Biochemist: The target is Csm2, a CRISPR system Cms protein from Desulfurella. Its site is mostly helical and mixes charged side chains with leucines.

Target sequence: MNERENSYEKDNSEQKNPSHNITPKDYFKPNSDIVKDDLFSVTANKITESFSKEGKIKGIRIIRKFYDEVLRLRLKLDSANDKEKKFVEILPYLKMLIPKVVYFKNRKNVNVDESFESFIKMNIENITKVKEFEVFCDLFEAVLAYTKKYKEQ

Starting minibinder: EEEEIEELEELLRELEPLYDFLLAVLIRLRELLREFPDADDPEQREARRELVRARQVVFDIKSFVDDLIDAVEDEIEERERRRRRRRR

Backbone model:
């Protein structure tokens, strides 16, 4: 027996980016599937603020397009009889958003900020469970709602 | 003429609230769908199928509205570019 159950404990010691660089591990209260109280309010607001400069966000319409794709996948999951099987089927297409955000970050004209690229990458690369995907959808919904506080760049 | 660009901008201002409304409808339908979790009750199964169908229809309409917003924005940009070239 050479494994230690404490080798994957990563609660407070992994709070290196609590404001706008979070991963699915950061969605939940320690040792539970209960979502943190302020995830959709304080955290979502800080994530959205990180996309902005001087009260403006680059590419709000592009951000909406990404959210629409996430929402489309969520609709497929919600309609399925077996959510676990459906999640396995949709996960590759969720991960296709990673190369898409790289493209839109590096596009010469209408583009997105690197903070939005980080938001997409950090969350989607690390989603491995149905619950994590469901919470990500809700988080992104809150983030999109907070973009209403900003003008399009 | 410039009035055509202003008409397109007015249309854009009307389409954005429509997008927002359709998104709000999708959110409410998701919440309502949670009230019909399963399947052994024929009436709940039928209600669930209706809600799934409604969500898909509303999503498709929202997607169409968002595509229309893109098209209007592209048309405004094209007309502004051509107006600048005509000013010689």
């Amino acid at each position: 027996m050479n494994e230690r159950e404490n080798s994957y404990e990563k609660d407070n010691s992994e709070q290196k980016n609590p404001s706008h660089n979070i991963t699915p591990k950061d969605y939940f209260k320690p040792n539970s599937d209960i979502v943190k109280d302020d995830l959709f309010s304080v955290t979502a607001n800080k994530i959205t603020e990180s996309f902005s400069k001087e009260g403006k966000i680059k590419g709000i319409r592009i951000i909406r397009k990404f959210y629409d794709e996430v929402l489309r996948l969520r609709l497929k999951l919600d309609s399925a009889n077996d959510k676990e099987k459906k999640f396995v089927e949709i996960l590759p297409y969720l991960k296709m958003l990673i190369p898409k955000v790289v493209y839109f970050k590096n596009r010469k004209n209408v583009n997105v900020d690197e903070s939005f690229e980080s938001f997409i990458k950090m969350n989607i690369e690390n989603i491995t469970k149905v619950k994590e995907f469901e919470v990500f959808c809700d988080l992104f919904e809150a983030v999109l709602a907070y973009t209403k506080k900003y003008k399009e760049q | 003429e410039e009035e055509e660009i202003e008409e397109l901008e007015e249309l854009l201002r009307e389409l954005e609230p429509l997008y927002d409304f359709l998104l709000a409808v999708l959110i409410r339908l998701r919440e309502l769908l949670r009230e019909f979790p399963d399947a052994d009750d024929p009436e709940q199964r039928e209600a669930r199928r209706e809600l799934v169908r409604a969500r898909q229809v509303v999503f498709d309409i929202k997607s169409f509205v968002d595509d229309l917003i893109d098209a209007v924005e592209d048309e405004i940009e094209e007309r502004e570019r051509r107006r600048r070239r005509r000013r010689r």

Structural biologist: The structures, and every verdict on whether a replacement helps binding, are computed rather than measured. Each round is compared with the parent, the best design so far.

Biochemist: The first round changes binder phenylalanine 59 to leucine and glutamate 73 to alanine. Phe59 rests on target Leu71, Arg72 and Leu75, while Glu73 pairs with target Arg61.

Structural biologist: This is predicted to bind worse. Leu59 keeps those partners, but Ala73 only grazes Arg61. The lost salt bridge or the missing ring could be responsible.

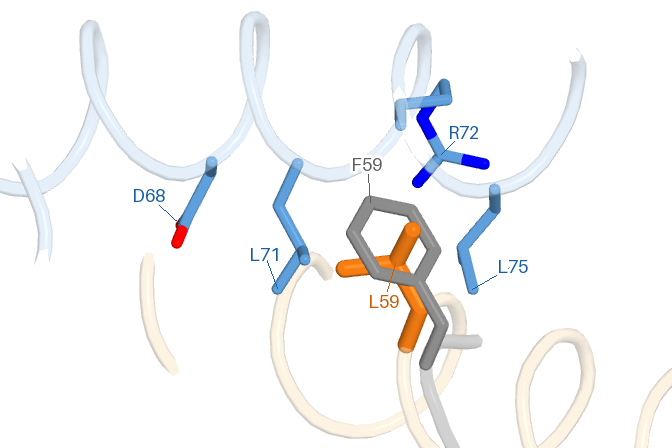
Phenylalanine 59 to leucine near target Leu71, Arg72 and Leu75, with the old side chain gray, the new orange and target residues blue. Each close-up shows one of several predicted models, with close polar atoms joined by dashes; the description keeps to bonds found in a majority of the models.

Biochemist: What about arginine 30 to alanine with aspartate 66 to glutamate? Arg30 pairs with target Glu141, and Asp66 with target Arg61, Arg64 and Lys65.

Structural biologist: It scores below the parent. All those salt bridges vanish. Glutamate may be too long for the basic cluster, though its effect is not isolated.

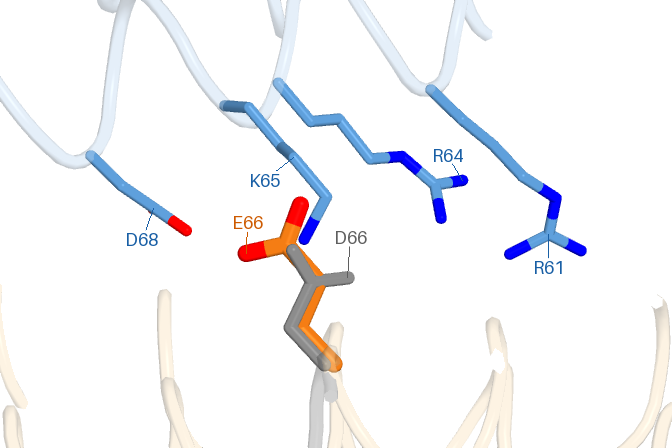
Aspartate 66 to glutamate near target Arg61, Arg64, Lys65 and Asp68.

Biochemist: And phenylalanine 59 to leucine with aspartate 67 to valine? Asp67 pairs with target Lys65.

Structural biologist: Predicted affinity is lower. Leu59 misses target Leu71 here, and valine cannot form the salt bridge. Either loss may matter.

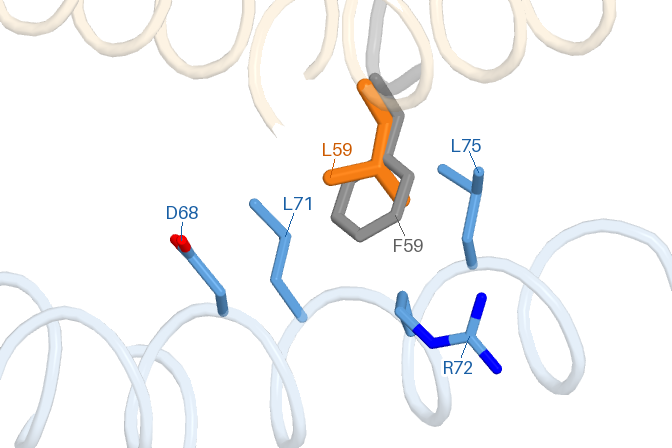
Phenylalanine 59 to leucine beside target Leu71, Arg72 and Leu75.

Biochemist: How does phenylalanine 59 to tyrosine fare alone on that leucine patch?

Structural biologist: It ranks about level, so the parent stays. The ring keeps its packing, and a hydrogen bond to the backbone of target Asp68 brings no evident gain.

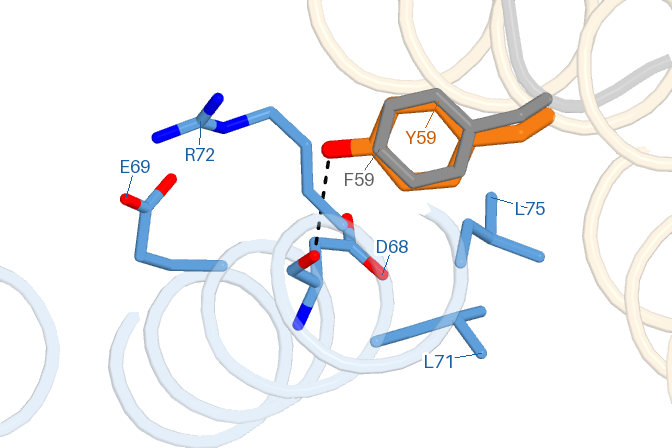
Phenylalanine 59 to tyrosine beside target Asp68, Leu71, Arg72 and Leu75.

Biochemist: Next come glutamate 16 to isoleucine and leucine 23 to isoleucine. Glu16 pairs with target Arg64, and Leu23 lies against target Tyr67.

Structural biologist: The design is predicted to bind far worse and cannot be placed reliably on the target. Lost charge or two beta-branched residues in the first helix might be the cause.

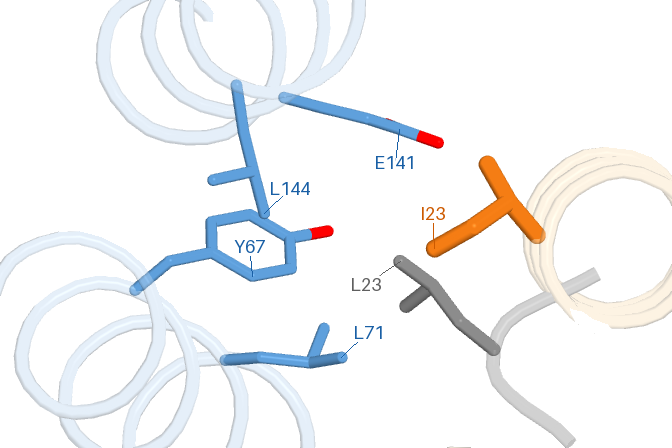
Leucine 23 to isoleucine near target Tyr67, Leu71, Glu141 and Leu144.

Biochemist: What of arginine 13 to alanine with glutamate 73 to isoleucine? Arg13 has no lasting target contact, whereas Glu73 both pairs with and leans on target Arg61.

Structural biologist: This ranks higher and becomes the parent. Ile73 still leans on Arg61, and Ala13 remains out of contact. Nonpolar packing along the arginine may help, or alanine may steady the helix.

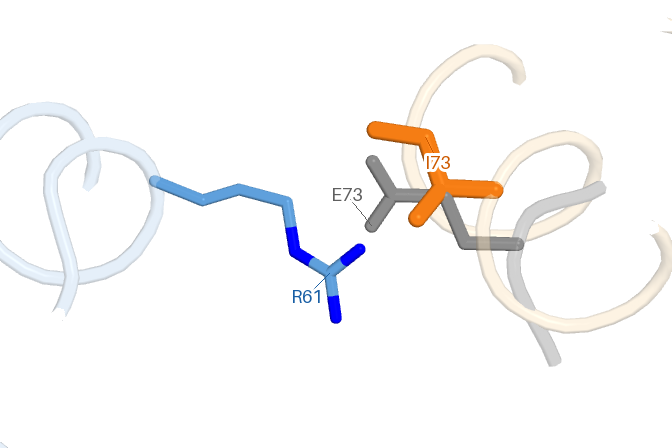
Glutamate 73 to isoleucine beside target Arg61.

Biochemist: Then tyrosine 19 to threonine and phenylalanine 59 to tryptophan? Tyr19 rests on target Arg64 and hydrogen-bonds to target Asp68, while Phe59 covers the leucine patch.

Structural biologist: Predicted affinity is far lower, with no trustworthy arrangement of the complex. Threonine may be too short, or tryptophan too bulky.

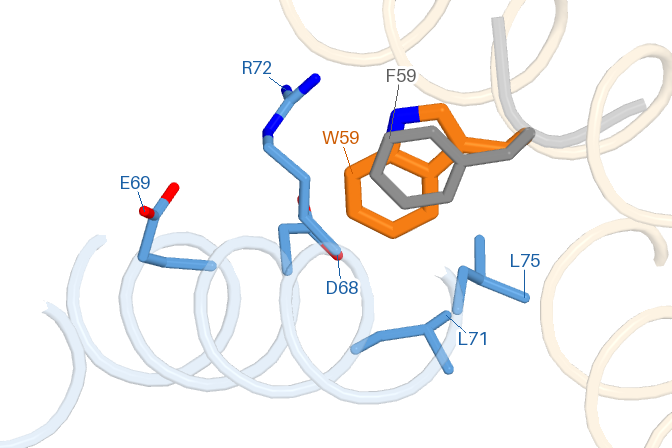
Phenylalanine 59 to tryptophan near target Leu71, Arg72 and Leu75.

Biochemist: How about glutamate 31 to alanine and isoleucine 69 to valine? Glu31 has no stable target partner, and Ile69 just brushes target Arg64.

Structural biologist: The pair ranks lower. Contacts at both positions are unchanged and offer no explanation, although binder Arg55 loses its packing against target Asp78.

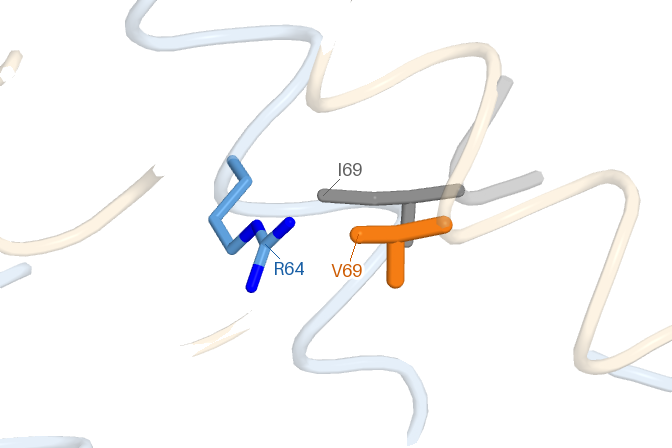
Isoleucine 69 to valine near target Arg64.

Biochemist: And phenylalanine 36 to leucine with valine 52 to isoleucine? Phe36 is in a loop with no regular target contact, and Val52 touches target Ser79.

Structural biologist: These are predicted to be tolerated, but are not carried forward. Ile52 still meets Ser79, so its extra carbon seems to add little.

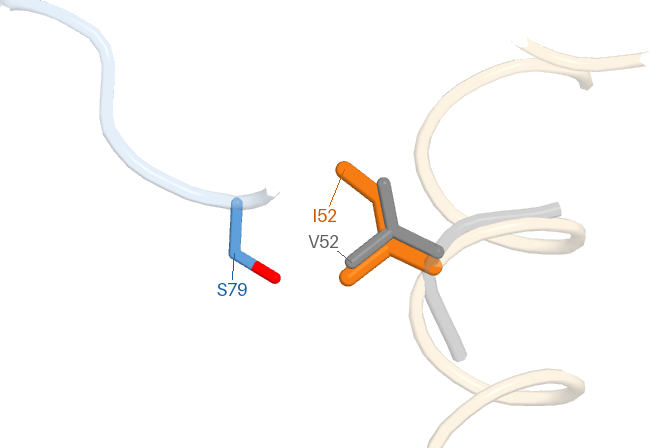
Valine 52 to isoleucine beside target Ser79.

Biochemist: What does phenylalanine 59 to tyrosine do in this parent, where the ring still lies on target Leu71, Arg72 and Leu75?

Structural biologist: It again scores about level, and Phe59 stays. Tyrosine repeats the packing and the backbone hydrogen bond to target Asp68, suggesting that the ring does the work.

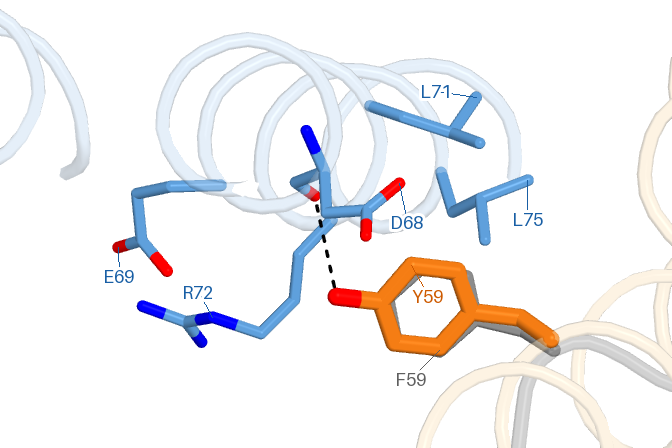
Phenylalanine 59 to tyrosine near target Asp68, Leu71, Arg72 and Leu75.

Biochemist: Next is leucine 23 to histidine, at the position lying against target Tyr67.

Structural biologist: It is predicted to bind better and is kept. His23 only skims target Tyr67 and Leu71, but binder Leu26 and Arg30 now reach target Leu75, and Arg30 trades target Asp138 for Asp78. Contacts with target Glu141 and Lys148 disappear. The benefit may come from the first helix settling toward Leu75.

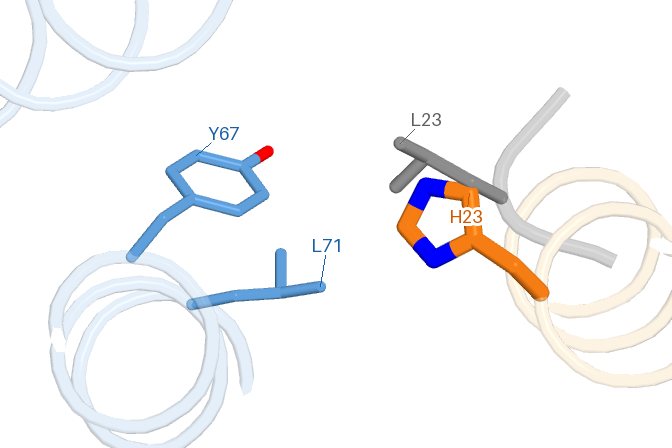
Leucine 23 to histidine near target Tyr67 and Leu71.

Biochemist: What about tyrosine 19 to arginine and aspartate 20 to glutamate? Tyr19 engages target Arg64 and Asp68, while Asp20 now lacks a target partner.

Structural biologist: That scores far below the parent. Glu20 pairs with target Lys148, but the binder shifts and its Glu16 loses target Arg61 and Arg64. Arg19 sits against Arg64, so repulsion is a plausible contributor.

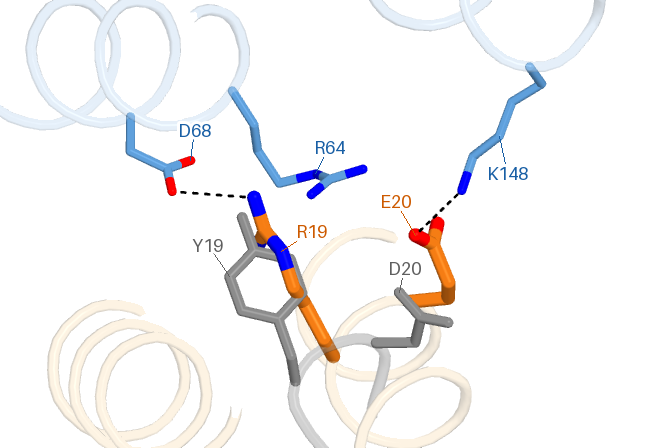
Tyrosine 19 to arginine and aspartate 20 to glutamate near target Arg64, Asp68 and Lys148.

Biochemist: And phenylalanine 59 to tyrosine with His23 present? Phe59 now touches target Asp68 as well as Leu71, Arg72 and Leu75.

Structural biologist: This time it ranks lower. Tyr59 bonds to the Asp68 backbone and keeps Arg72, but leaves both leucines. In this parent, satisfying the hydroxyl apparently costs nonpolar packing.

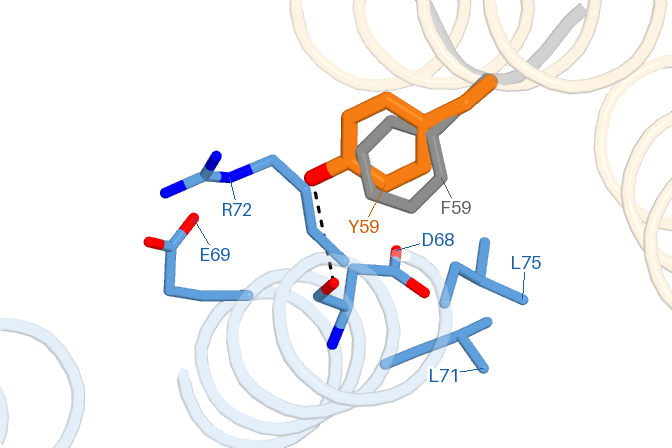
Phenylalanine 59 to tyrosine with target Asp68, Leu71, Arg72 and Leu75.

Biochemist: Then leucine 26 to phenylalanine and phenylalanine 59 to alanine? Both original residues contact target Leu75.

Structural biologist: This is predicted to be highly damaging, and no dependable placement emerges. Alanine probably uncovers the leucine patch, and Phe26 might add crowding.

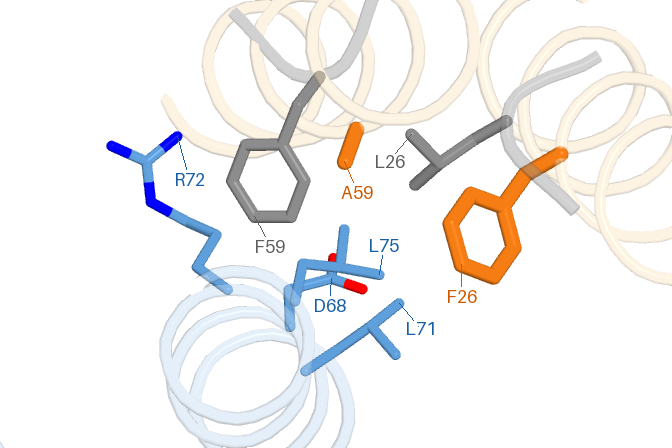
Leucine 26 to phenylalanine and phenylalanine 59 to alanine near target Leu71, Arg72 and Leu75.

Biochemist: How do lysine 62 to aspartate and aspartate 67 to asparagine fare? The originals pair with target Asp68 and Lys65, respectively.

Structural biologist: Predicted affinity is much lower. Asn67 retains a hydrogen bond to Lys65, but Asp62 has no partner, and binder Leu26 and Arg30 leave target Leu75. Losing charge complementarity is the likely reason.

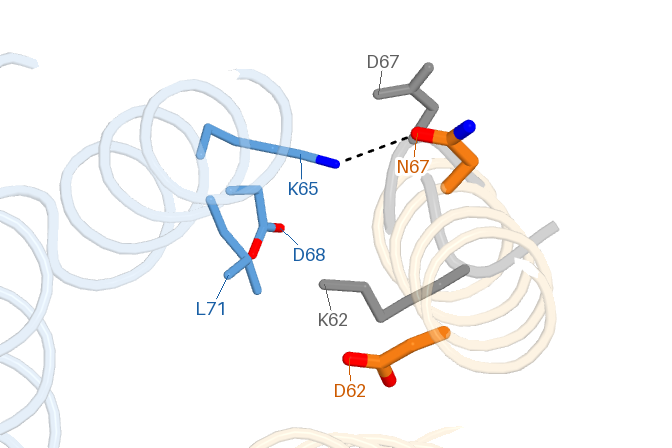
Lysine 62 to aspartate and aspartate 67 to asparagine near target Lys65 and Asp68.

Biochemist: What of leucine 26 to isoleucine with glutamine 56 to lysine? Leu26 rests on target Leu75, and Gln56 makes no persistent target contact.

Structural biologist: The pair is predicted to be advantageous and joins the parent. Ile26 only grazes Leu75 and Lys56 stays unengaged. Elsewhere, binder Ser63 gains a hydrogen bond to target Arg72, and binder Asp66 settles against target Lys65. The effect may be indirect, and neither replacement can be credited alone.

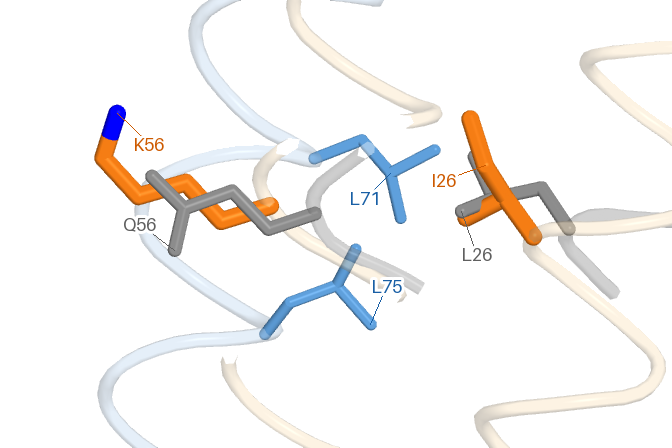
Leucine 26 to isoleucine and glutamine 56 to lysine near target Leu71 and Leu75.

Biochemist: And glutamate 16 to arginine? Glu16 pairs with target Arg61 and Arg64.

Structural biologist: It is predicted to bind worse. Arg16 holds neither partner, presumably because it shares their charge.

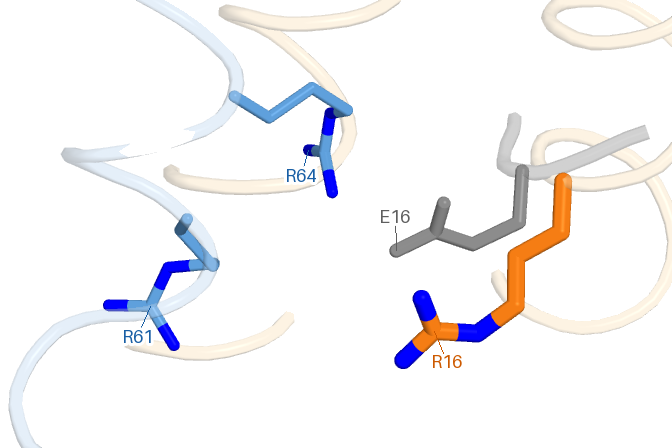
Glutamate 16 to arginine near target Arg61 and Arg64.

Biochemist: Which design is best overall?

Structural biologist: The one carrying Ala13, His23, Ile26, Lys56 and Ile73. It is predicted to bind far better than the start, with a confidently modelled interface.

Final sequence: EEEEIEELEELLAELEPLYDFLHAVIIRLRELLREFPDADDPEQREARRELVRARKVVFDIKSFVDDLIDAVIDEIEERERRRRRRRR

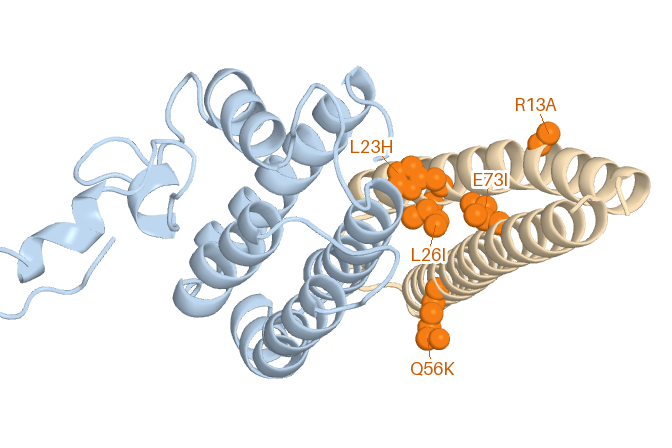
The final complex, with the target pale blue, the binder pale orange and side chains that differ from the start as orange spheres.

Biochemist: So what does this target want from a binder?

Structural biologist: The predictions favor acids at binder positions 16, 66, 67 and 70, facing target Arg61, Arg64 and Lys65, although only Glu16 is tested alone. They favor binder Tyr19 and Lys62 toward target Asp68, and Phe59 across target Leu71 and Leu75, where tyrosine is at best equal. Histidine is preferred to leucine at 23, and isoleucine at 73 suits target Arg61, at least alongside Ala13.

They argue against arginine at 16 and, from paired replacements only, against losing Tyr19, reversing the charge at 62, lengthening Asp66, neutralizing Asp67, or making position 59 much smaller or larger.